Substitutions in a nanobody against a folate pathway enzyme

The target is 2-amino-4-hydroxy-6-hydroxymethyldihydropteridine diphosphokinase from Pseudomonadota.

Target sequence: MPRIFVSIGSNIEPERNIRGAVRALRAAFGALTLSRVYECPPQGFSGDNFYNLVASFESAEPAEAVKARLAAIEGAHGRTRGERRLASRTLDLDLLLYGDAVVHRAGLDLPRADIREYAFVLAPLAEIAPDLHHPETGESYKTMWEKFQPSEPLRTVALDLETDGDSDMETRY

Starting nanobody, numbered sequentially along its chain: DVQLVESGGGLVQPGGSLRLSCAASESISDSRILAWYRQGPGEQRELVAVIFKYDSTNYADSVKGRFTISRDNAKNMVYLLMSNLRPEDTAVYYCNRYMRGPWGQGTQVTVSS

This is the structural model for those sequences.
Amino acid sequence: MPRIFVSIGSNIEPERNIRGAVRALRAAFGALTLSRVYECPPQGFSGDNFYNLVASFESAEPAEAVKARLAAIEGAHGRTRGERRLASRTLDLDLLLYGDAVVHRAGLDLPRADIREYAFVLAPLAEIAPDLHHPETGESYKTMWEKFQPSEPLRTVALDLETDGDSDMETRY
Amino acid sequence: DVQLVESGGGLVQPGGSLRLSCAASESISDSRILAWYRQGPGEQRELVAVIFKYDSTNYADSVKGRFTISRDNAKNMVYLLMSNLRPEDTAVYYCNRYMRGPWGQGTQVTVSS
């Protein structure tokens, strides 16, 4: 079964929404490997910070089906009061990798460009899969991270992502 | 590669306003995370404002309430609207992808009485 990687990000009630996302992913796909949670910006900023981490799991589902399930989880966390959801989003779940697949078409871009673009994606990916190689560059994620040289340091935060049951608790998000 | 070119700096009096512009060589759709940084005389470069996916924003404490980051995808532009400027806002301002180098020339903002 392919190993699948997803970035999980939020800057609106990020602790609550990150916990909800991890719970939903675990319910949908089973056991997860999680990076630490990274906080951006690291300091000196007002308001909610952006939290991001990377999760991996194995699934035999096609990449399109996995992406559809990720979108459903995002939708469940984007709700506001009333019958109509506002346009703002509180949770961002992006499919980064689907095994070694290389796909560049409308609606499906694998490996996702964010891996090479953002420290808060590459650092957690390299944390949980340092020896895995990017399917297009051929470099390990450890090597890619060493070369990245972010303009400011990343900071991790302690966030308890313990497993809850996937029954009544999940339906309240 | 995305190239980002800053403009719109100048000399202003305290309390004045400026709008900085950043022209991108590629589409800057809602999926890109972009930021403004600044570097004052003898100081390290610091993050000033960031615009995340779906246009959520965050600001350094020193500029919150006075500066506004925005983007115009139709024009491939990112902006920094600076108001109620203070002498301590004097710096070279840089636009870049969030947490990425290398840096362009920047645009000088000078606030002096």
């Amino acid at each position: 079964m392919p190993r699948i990687f997803v970035s999980i990000g939020s800057n609106i009630e990020p602790e609550r929404n990150i916990r909800g996302a991890v719970r939903a992913l675990r319910a949908a796909f089973g056991a997860l490997t999680l990076s630490r949670v990274y906080e951006c910006p690291p300091q000196g900023f007002s308001g909610d910070n952006f939290y991001n981490l990377v999760a991996s799991f194995e699934s035999a589902e096609p990449a399109e089906a996995v992406k559809a399930r990720l979108a459903a989880i995002e939708g469940a966390h984007g709700r506001t009061r009333g019958e109509r959801r506002l346009a703002s989003r509180t949770l961002d779940l992006d499919l980064l990798l689907y095994g070694d697949a290389v796909v560049h078409r409308a609606g499906l871009d694998l490996p996702r460009a964010d891996i090479r673009e953002y420290a808060f994606v590459l650092a957690p990916l390299a944390e949980i899969a340092p020896d895995l190689h990017h399917p297009e560059t051929g470099e390990s994620y450890k090597t890619m991270w060493e070369k990245f040289q972010p303009s400011e340091p990343l900071r991790t935060v302690a966030l308890d992502l313990e497993t809850d049951g996937d029954s009544d608790m999940e339906t309240r998000y | 590669d995305v190239q980002l070119v800053e403009s719109g700096g100048g000399l202003v009096q305290p309390g004045g306003s400026l709008r900085l512009s950043c022209a991108a060589s590629e589409s800057i759709s809602d999926s890109r995370i972009l930021a403004w940084y600044r570097q004052g005389p003898g100081e390290q470069r610091e993050l000033v404002a960031v615009i995340f996916k779906y246009d959520s924003t965050n600001y350094a404490d020193s500029v919150k309430g006075r500066f506004t980051i925005s983007r115009d995808n139709a024009k491939n532009m990112v902006y920094l609207l600076m108001s109620n400027l203070r002498p301590e806002d004097t710096a070279v301002y840089y636009c870049n992808r969030y947490m990425r180098g290398p840096w362009g020339q920047g645009t000088q903002v000078t606030v002096s009485s």

All structures here are computer models, and all binding outcomes are predictions, not measurements.

The binder bearing S56I and Y59E, both in CDR2, is predicted to stick to the target better than the starting design. Position 56 trades a hydrogen bond to the target's N11 for nonpolar contact with N11 and I12. E59 keeps the backbone pairing with target S46 and adds hydrogen bonds to it, while the binder's D61 gives one up. Either substitution could account for the gain, and both carry forward in the running best.

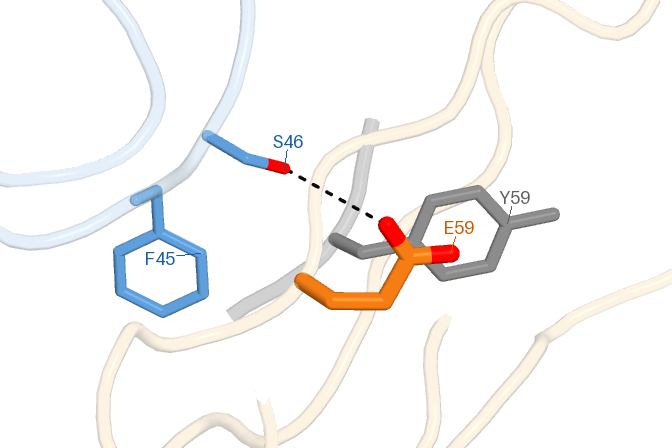
Y59E beside target F45 and S46, with the old side chain gray, the new one orange and target residues blue. In every panel, a dashed line is a polar contact in that particular model; a bond that most other predictions lack is treated as absent in the text.

For predicted binding, I33L in CDR1 with F52L in CDR2 is detrimental. L33 still lies against the target's Y118 and F120. F52, however, covered target C40, P41 and F50, and leucine only grazes F50. That patch probably needs the broad face of a ring.

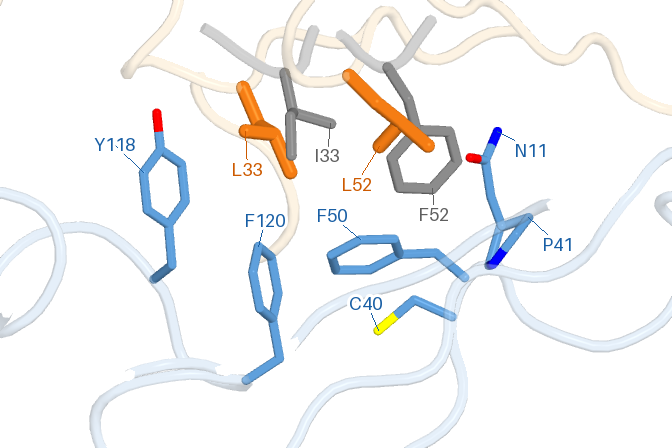
I33L and F52L with target C40, P41, F50, Y118 and F120.

The next variant restores tyrosine with E59Y and adds M99N in CDR3. Predicted binding declines. Y59 gives back the extra bonds to target S46. N99 adds hydrogen bonds to the target's S151 and E152 backbone but no longer reaches L154, and the binder's Y37 lets go of E152. Polar bonds may be a poor replacement for methionine's nonpolar reach, though the reversion could also matter.

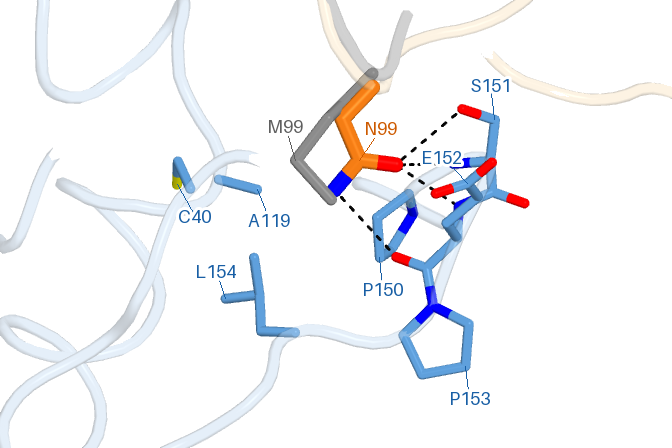
M99N with target P150, S151, E152 and L154.

With V50A and F52D in CDR2, predicted affinity is far lower than for the running best. Alanine loses valine's contact with target P41, and aspartate swaps the ring's contacts with C40, P41 and F50 for a hydrogen bond to N11. Uncovering a nonpolar patch and placing a charge beside it is likely costly.

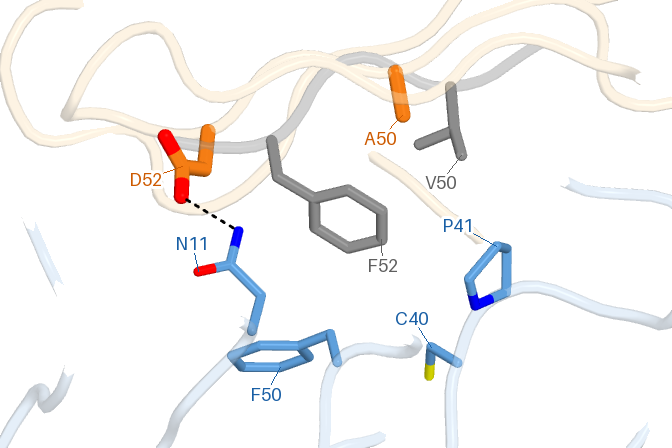
V50A and F52D with target N11, C40, P41 and F50.

The binder bearing S31T in CDR1 and Y98F in CDR3 is expected to bind better than the running best. T31 keeps serine's backbone hydrogen bond to target Y118. Without its hydroxyl, ring 98 stays on target C40 and shifts from P41 to F120, a suitably nonpolar neighbor. The binder's K53 also gains a salt bridge to D114, so the source of the gain is uncertain. Both substitutions stay.

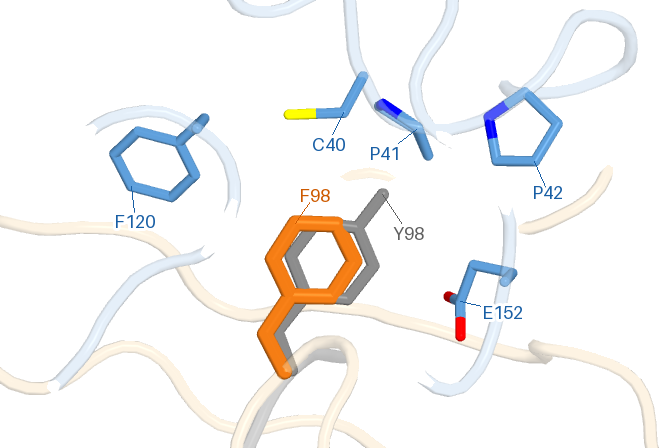
Y98F with target C40, P41 and F120.

Putting leucine at two CDR2 positions, Y54L and I56L, is strongly detrimental in the prediction. L54 still touches the target's R89, and L56 keeps N11 but loses S88. Elsewhere, binder T31 loses its bond to Y118 and F52 leaves P41. These modest shifts do not fully explain so large a drop.

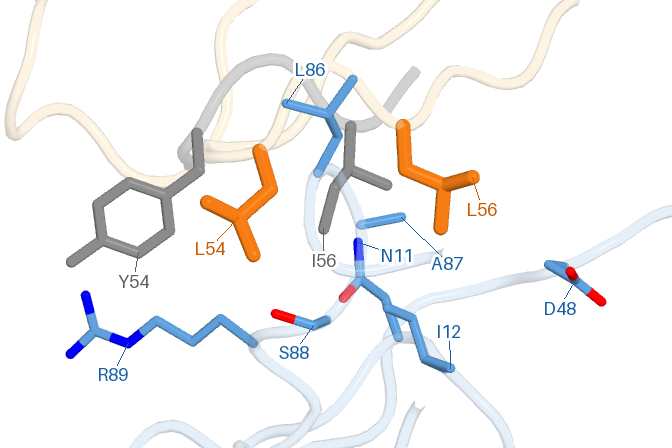
Y54L and I56L with target N11, S88 and R89.

Next come T31F and, in CDR2, N58L, and modeled binding declines. F31 loses the backbone bond to target Y118, and the binder's I33 also parts from that residue. N58 was hydrogen bonded to the backbone of target S46 and D48, which a leucine side chain cannot do; L58 retains only contact with P41.

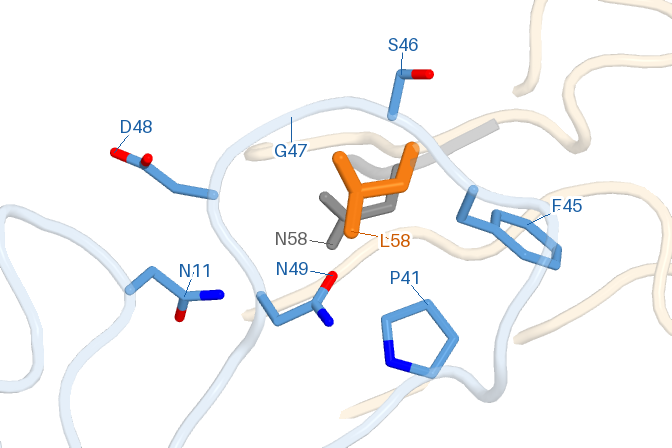
N58L with target P41, F45, S46 and D48.

With N58K and the CDR3 substitution G101R, predicted affinity is higher. Unlike leucine, lysine preserves the bonds to the target's S46 and D48 backbone, and it adds one to N49. Where glycine made no lasting contact, R101 bonds to the backbone of target Q149 and rests on S151. Long hydrogen bond donors seem to suit both loops, and the pair joins the running best.

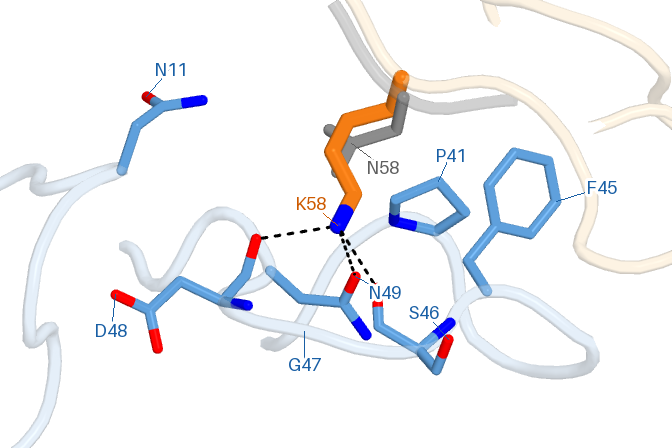
N58K with target F45, S46, D48 and N49.

The binder bearing Y54P and R101Y is predicted to bind far worse than the running best. Proline has no backbone NH and little reach, and both the backbone bond and the packing with target R89 disappear. Y101 stays against target S151 but drops the bond to Q149. The binder's K53 also loses its salt bridge to D94.

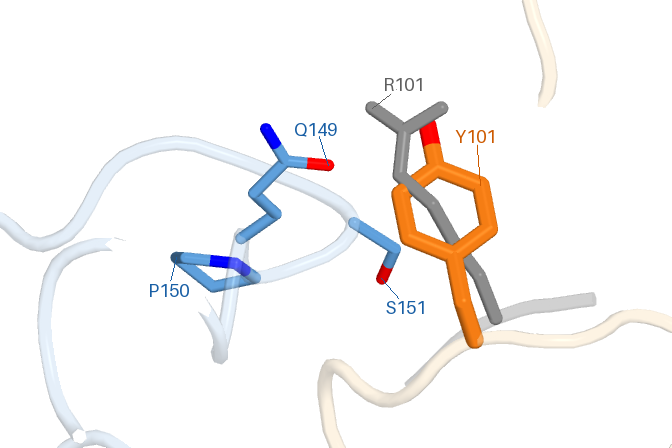
R101Y with target Q149, P150 and S151.

As far as predicted binding goes, M99F with R101N is very detrimental. Methionine lay against the target's A119, E152 and L154 and paired with the S151 backbone, whereas phenylalanine merely brushes F148 and S151. N101 holds no contact at all. Being nonpolar is apparently not enough at 99, where a flexible chain may fit better than a rigid ring.

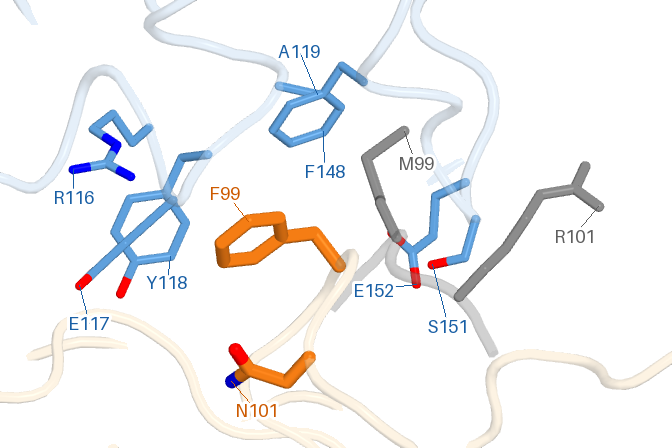
M99F and R101N with target A119, F148, S151 and E152.

Two side chains then grow, through K58R and F98W. The predicted result is a decline. R58 keeps the bond to the target's D48 backbone and adds one to N11, but loses F45, S46 and N49. W98 gains target L154 and a bond to E152, while binder I33 comes away from Y118. The extra bulk may unsettle neighboring contacts.

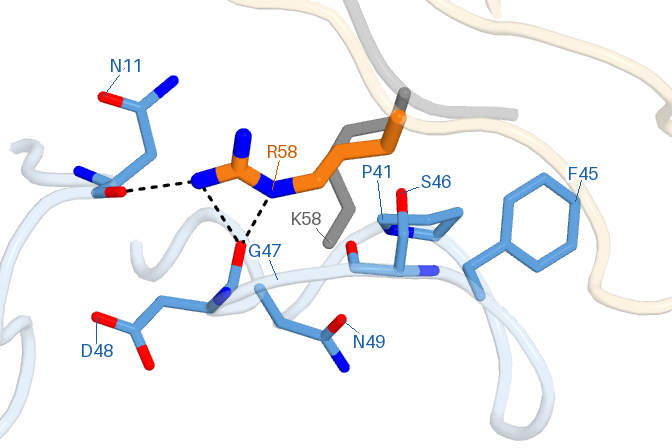
K58R with target N11, F45, S46, D48 and N49.

With R32Y in CDR1 and K53R in CDR2, computed affinity is higher. R32 hardly met the target, while Y32 rests on E117. K53 formed a salt bridge with target D94; arginine's broad charged group bridges D92, D94 and D114 and also contacts Y118. That plausibly outweighs the repulsion from the target's nearby R112. Both substitutions are kept.

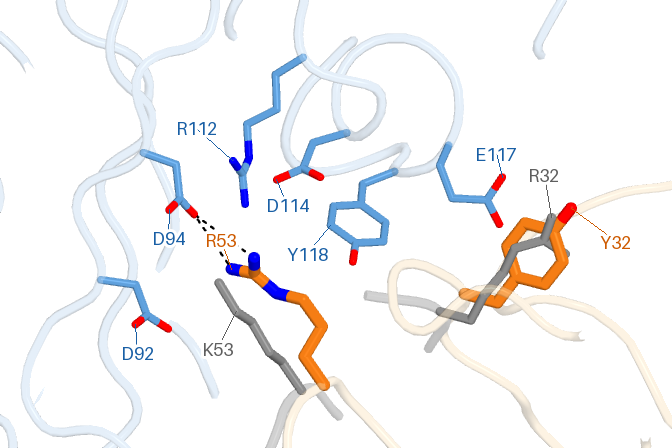
R32Y and K53R with target D92, D94, R112, D114, E117 and Y118.

The binder bearing R100L and R101Q in CDR3 is expected to stick less well than the running best. Q101 reproduces arginine's contacts with target Q149 and S151. L100 keeps F148 but forfeits the salt bridge to E117 and the bonds to the R116 and E117 backbone, making position 100 the likelier cause.

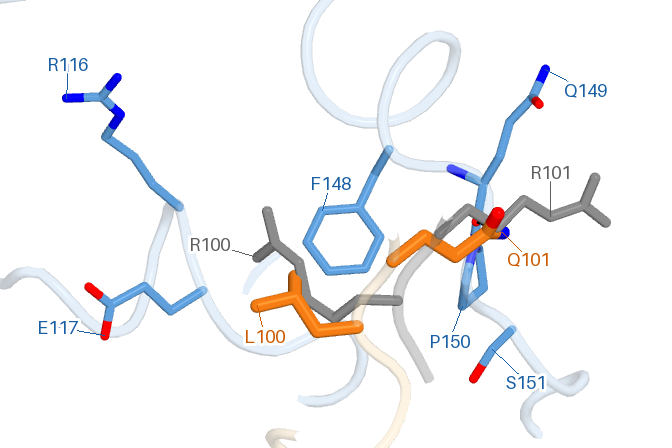
R100L and R101Q with target R116, E117, F148, Q149 and S151.

For predicted binding, Y54F with I56L is neutral, and the running best stands. F54 lies against target R89 as tyrosine did, so the hydroxyl seems dispensable. L56 exchanges target F50, A87, S88 and R89 for N11. Since I56L is tolerated here, the earlier drop with Y54L may reflect the missing ring, although the rest of the binder has changed since then.

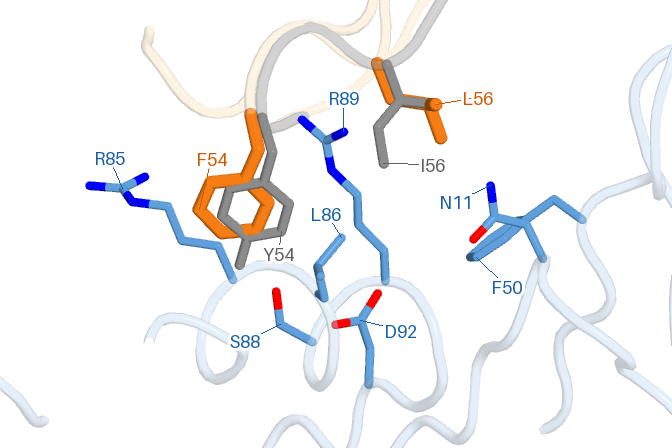
Y54F and I56L with target N11, F50, S88 and R89.

The next change is R53L with Y54V, and predicted binding declines. Uncharged leucine gives up the salt bridges to the target's D92, D94 and D114, while valine leaves R89 and only skims A87. Both the acidic cluster and the neighboring arginine lose a partner, so either loss could be responsible.

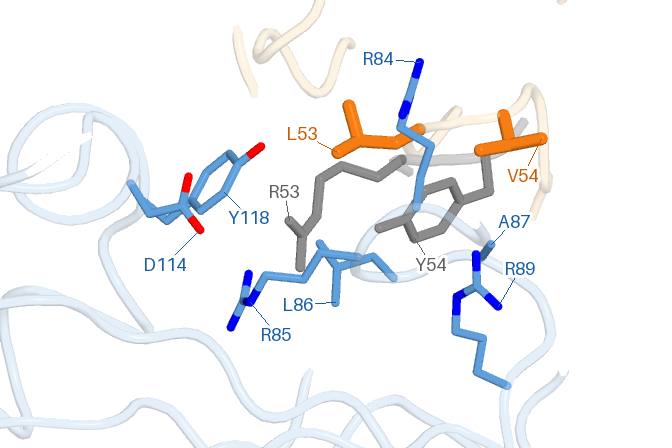
R53L and Y54V with target A87, R89, D114 and Y118.

With I33V and F98Y, predicted affinity is similar, and neither is kept. The smaller V33 still covers target Y118 and F120 and makes a backbone bond to Y118. Y98 stays on target C40, moving from F120 back to P41. Both positions appear to accept these close relatives.

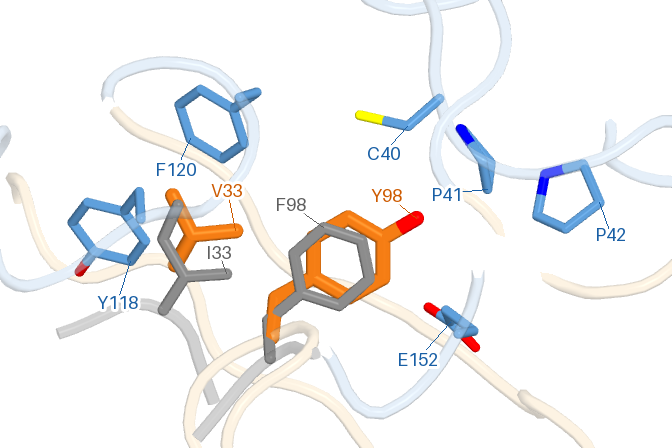
I33V and F98Y with target C40, P41, Y118 and F120.

The binder bearing Y54D and, in CDR3, R97S is predicted to bind far worse. Aspartate touches target R89 but forms no salt bridge despite its opposite charge, and it offers no flat face for the arginine to lie on. S97 loses the salt bridge to target E117, and binder T31 slips off E117 and Y118 too.

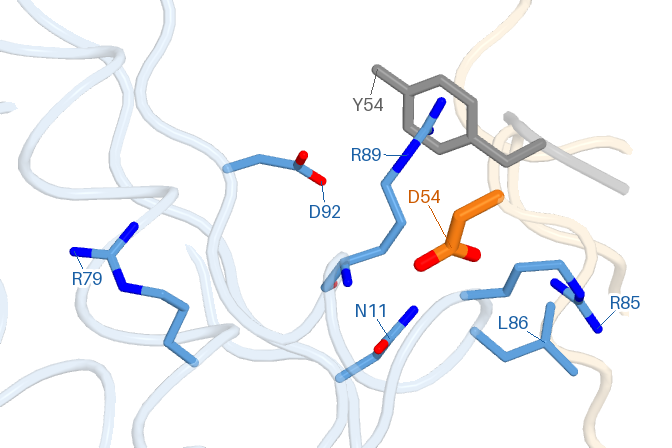
Y54D with target R85, R89 and D92.

In the prediction, T31I with Y54F is strongly detrimental. F54 keeps target R89 and adds S88. Threonine fitted against target E117 and Y118 with a backbone bond to the latter, but isoleucine scarcely reaches Y118, and binder Y32 and I33 shift their contacts as well. Because Y54F was tolerated before, the larger, nonpolar residue at 31 is the main suspect.

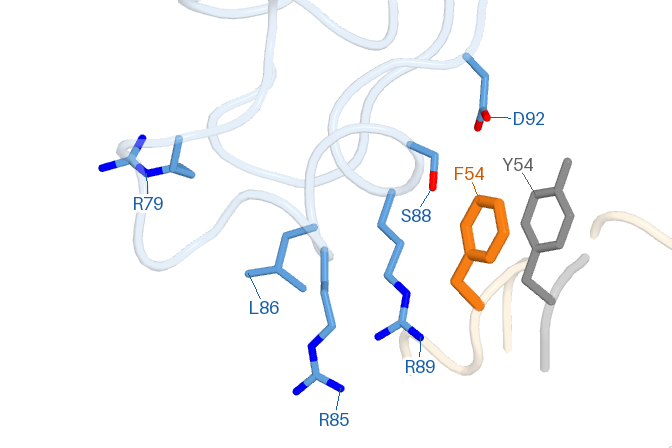
Y54F with target S88, R89 and D92.

The best design overall carries S31T, R32Y, K53R, S56I, N58K, Y59E, Y98F and G101R. It is predicted to bind far better than the starting nanobody, with a confidently modeled interface.

Final sequence: DVQLVESGGGLVQPGGSLRLSCAASESISDTYILAWYRQGPGEQRELVAVIFRYDITKEADSVKGRFTISRDNAKNMVYLLMSNLRPEDTAVYYCNRFMRRPWGQGTQVTVSS

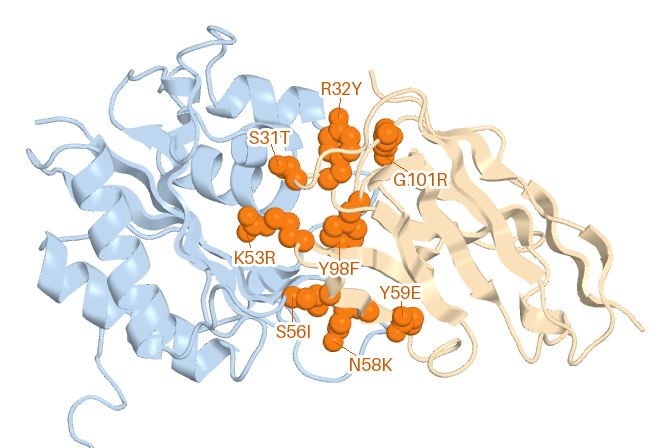
The final complex, with the target pale blue, the binder pale orange and side chains that differ from the start as orange spheres.

The predictions favor positive charge facing this target's acidic residues: binder R53 at D92, D94 and D114, and R97 and R100 at E117. They favor aromatic rings at binder 52 for target P41 and F50, at 54 for R89, and at 98 for the area around C40. Aliphatic chains suit the rest of the packing, with isoleucine or valine at 33 against Y118 and F120, isoleucine or leucine at 56, and methionine at 99 against A119 and L154.

Around the edges, the models favor a small polar residue at binder 31, tyrosine at 32, and long donors at 58 and 101 that reach the backbone of target D48 and Q149. Binder framework residues Y37, L47, A60, D61 and W103 support the interface at target G44 to S46, S151 and E152. E59 makes no steady contact in the final model, so its value is unclear.

The predictions disfavor removing the charges at 53, 97 or 100, losing the rings at 52 or 54, replacing M99, and adding bulk at 31 or 98. Because substitutions came in pairs, each single-position preference remains an inference.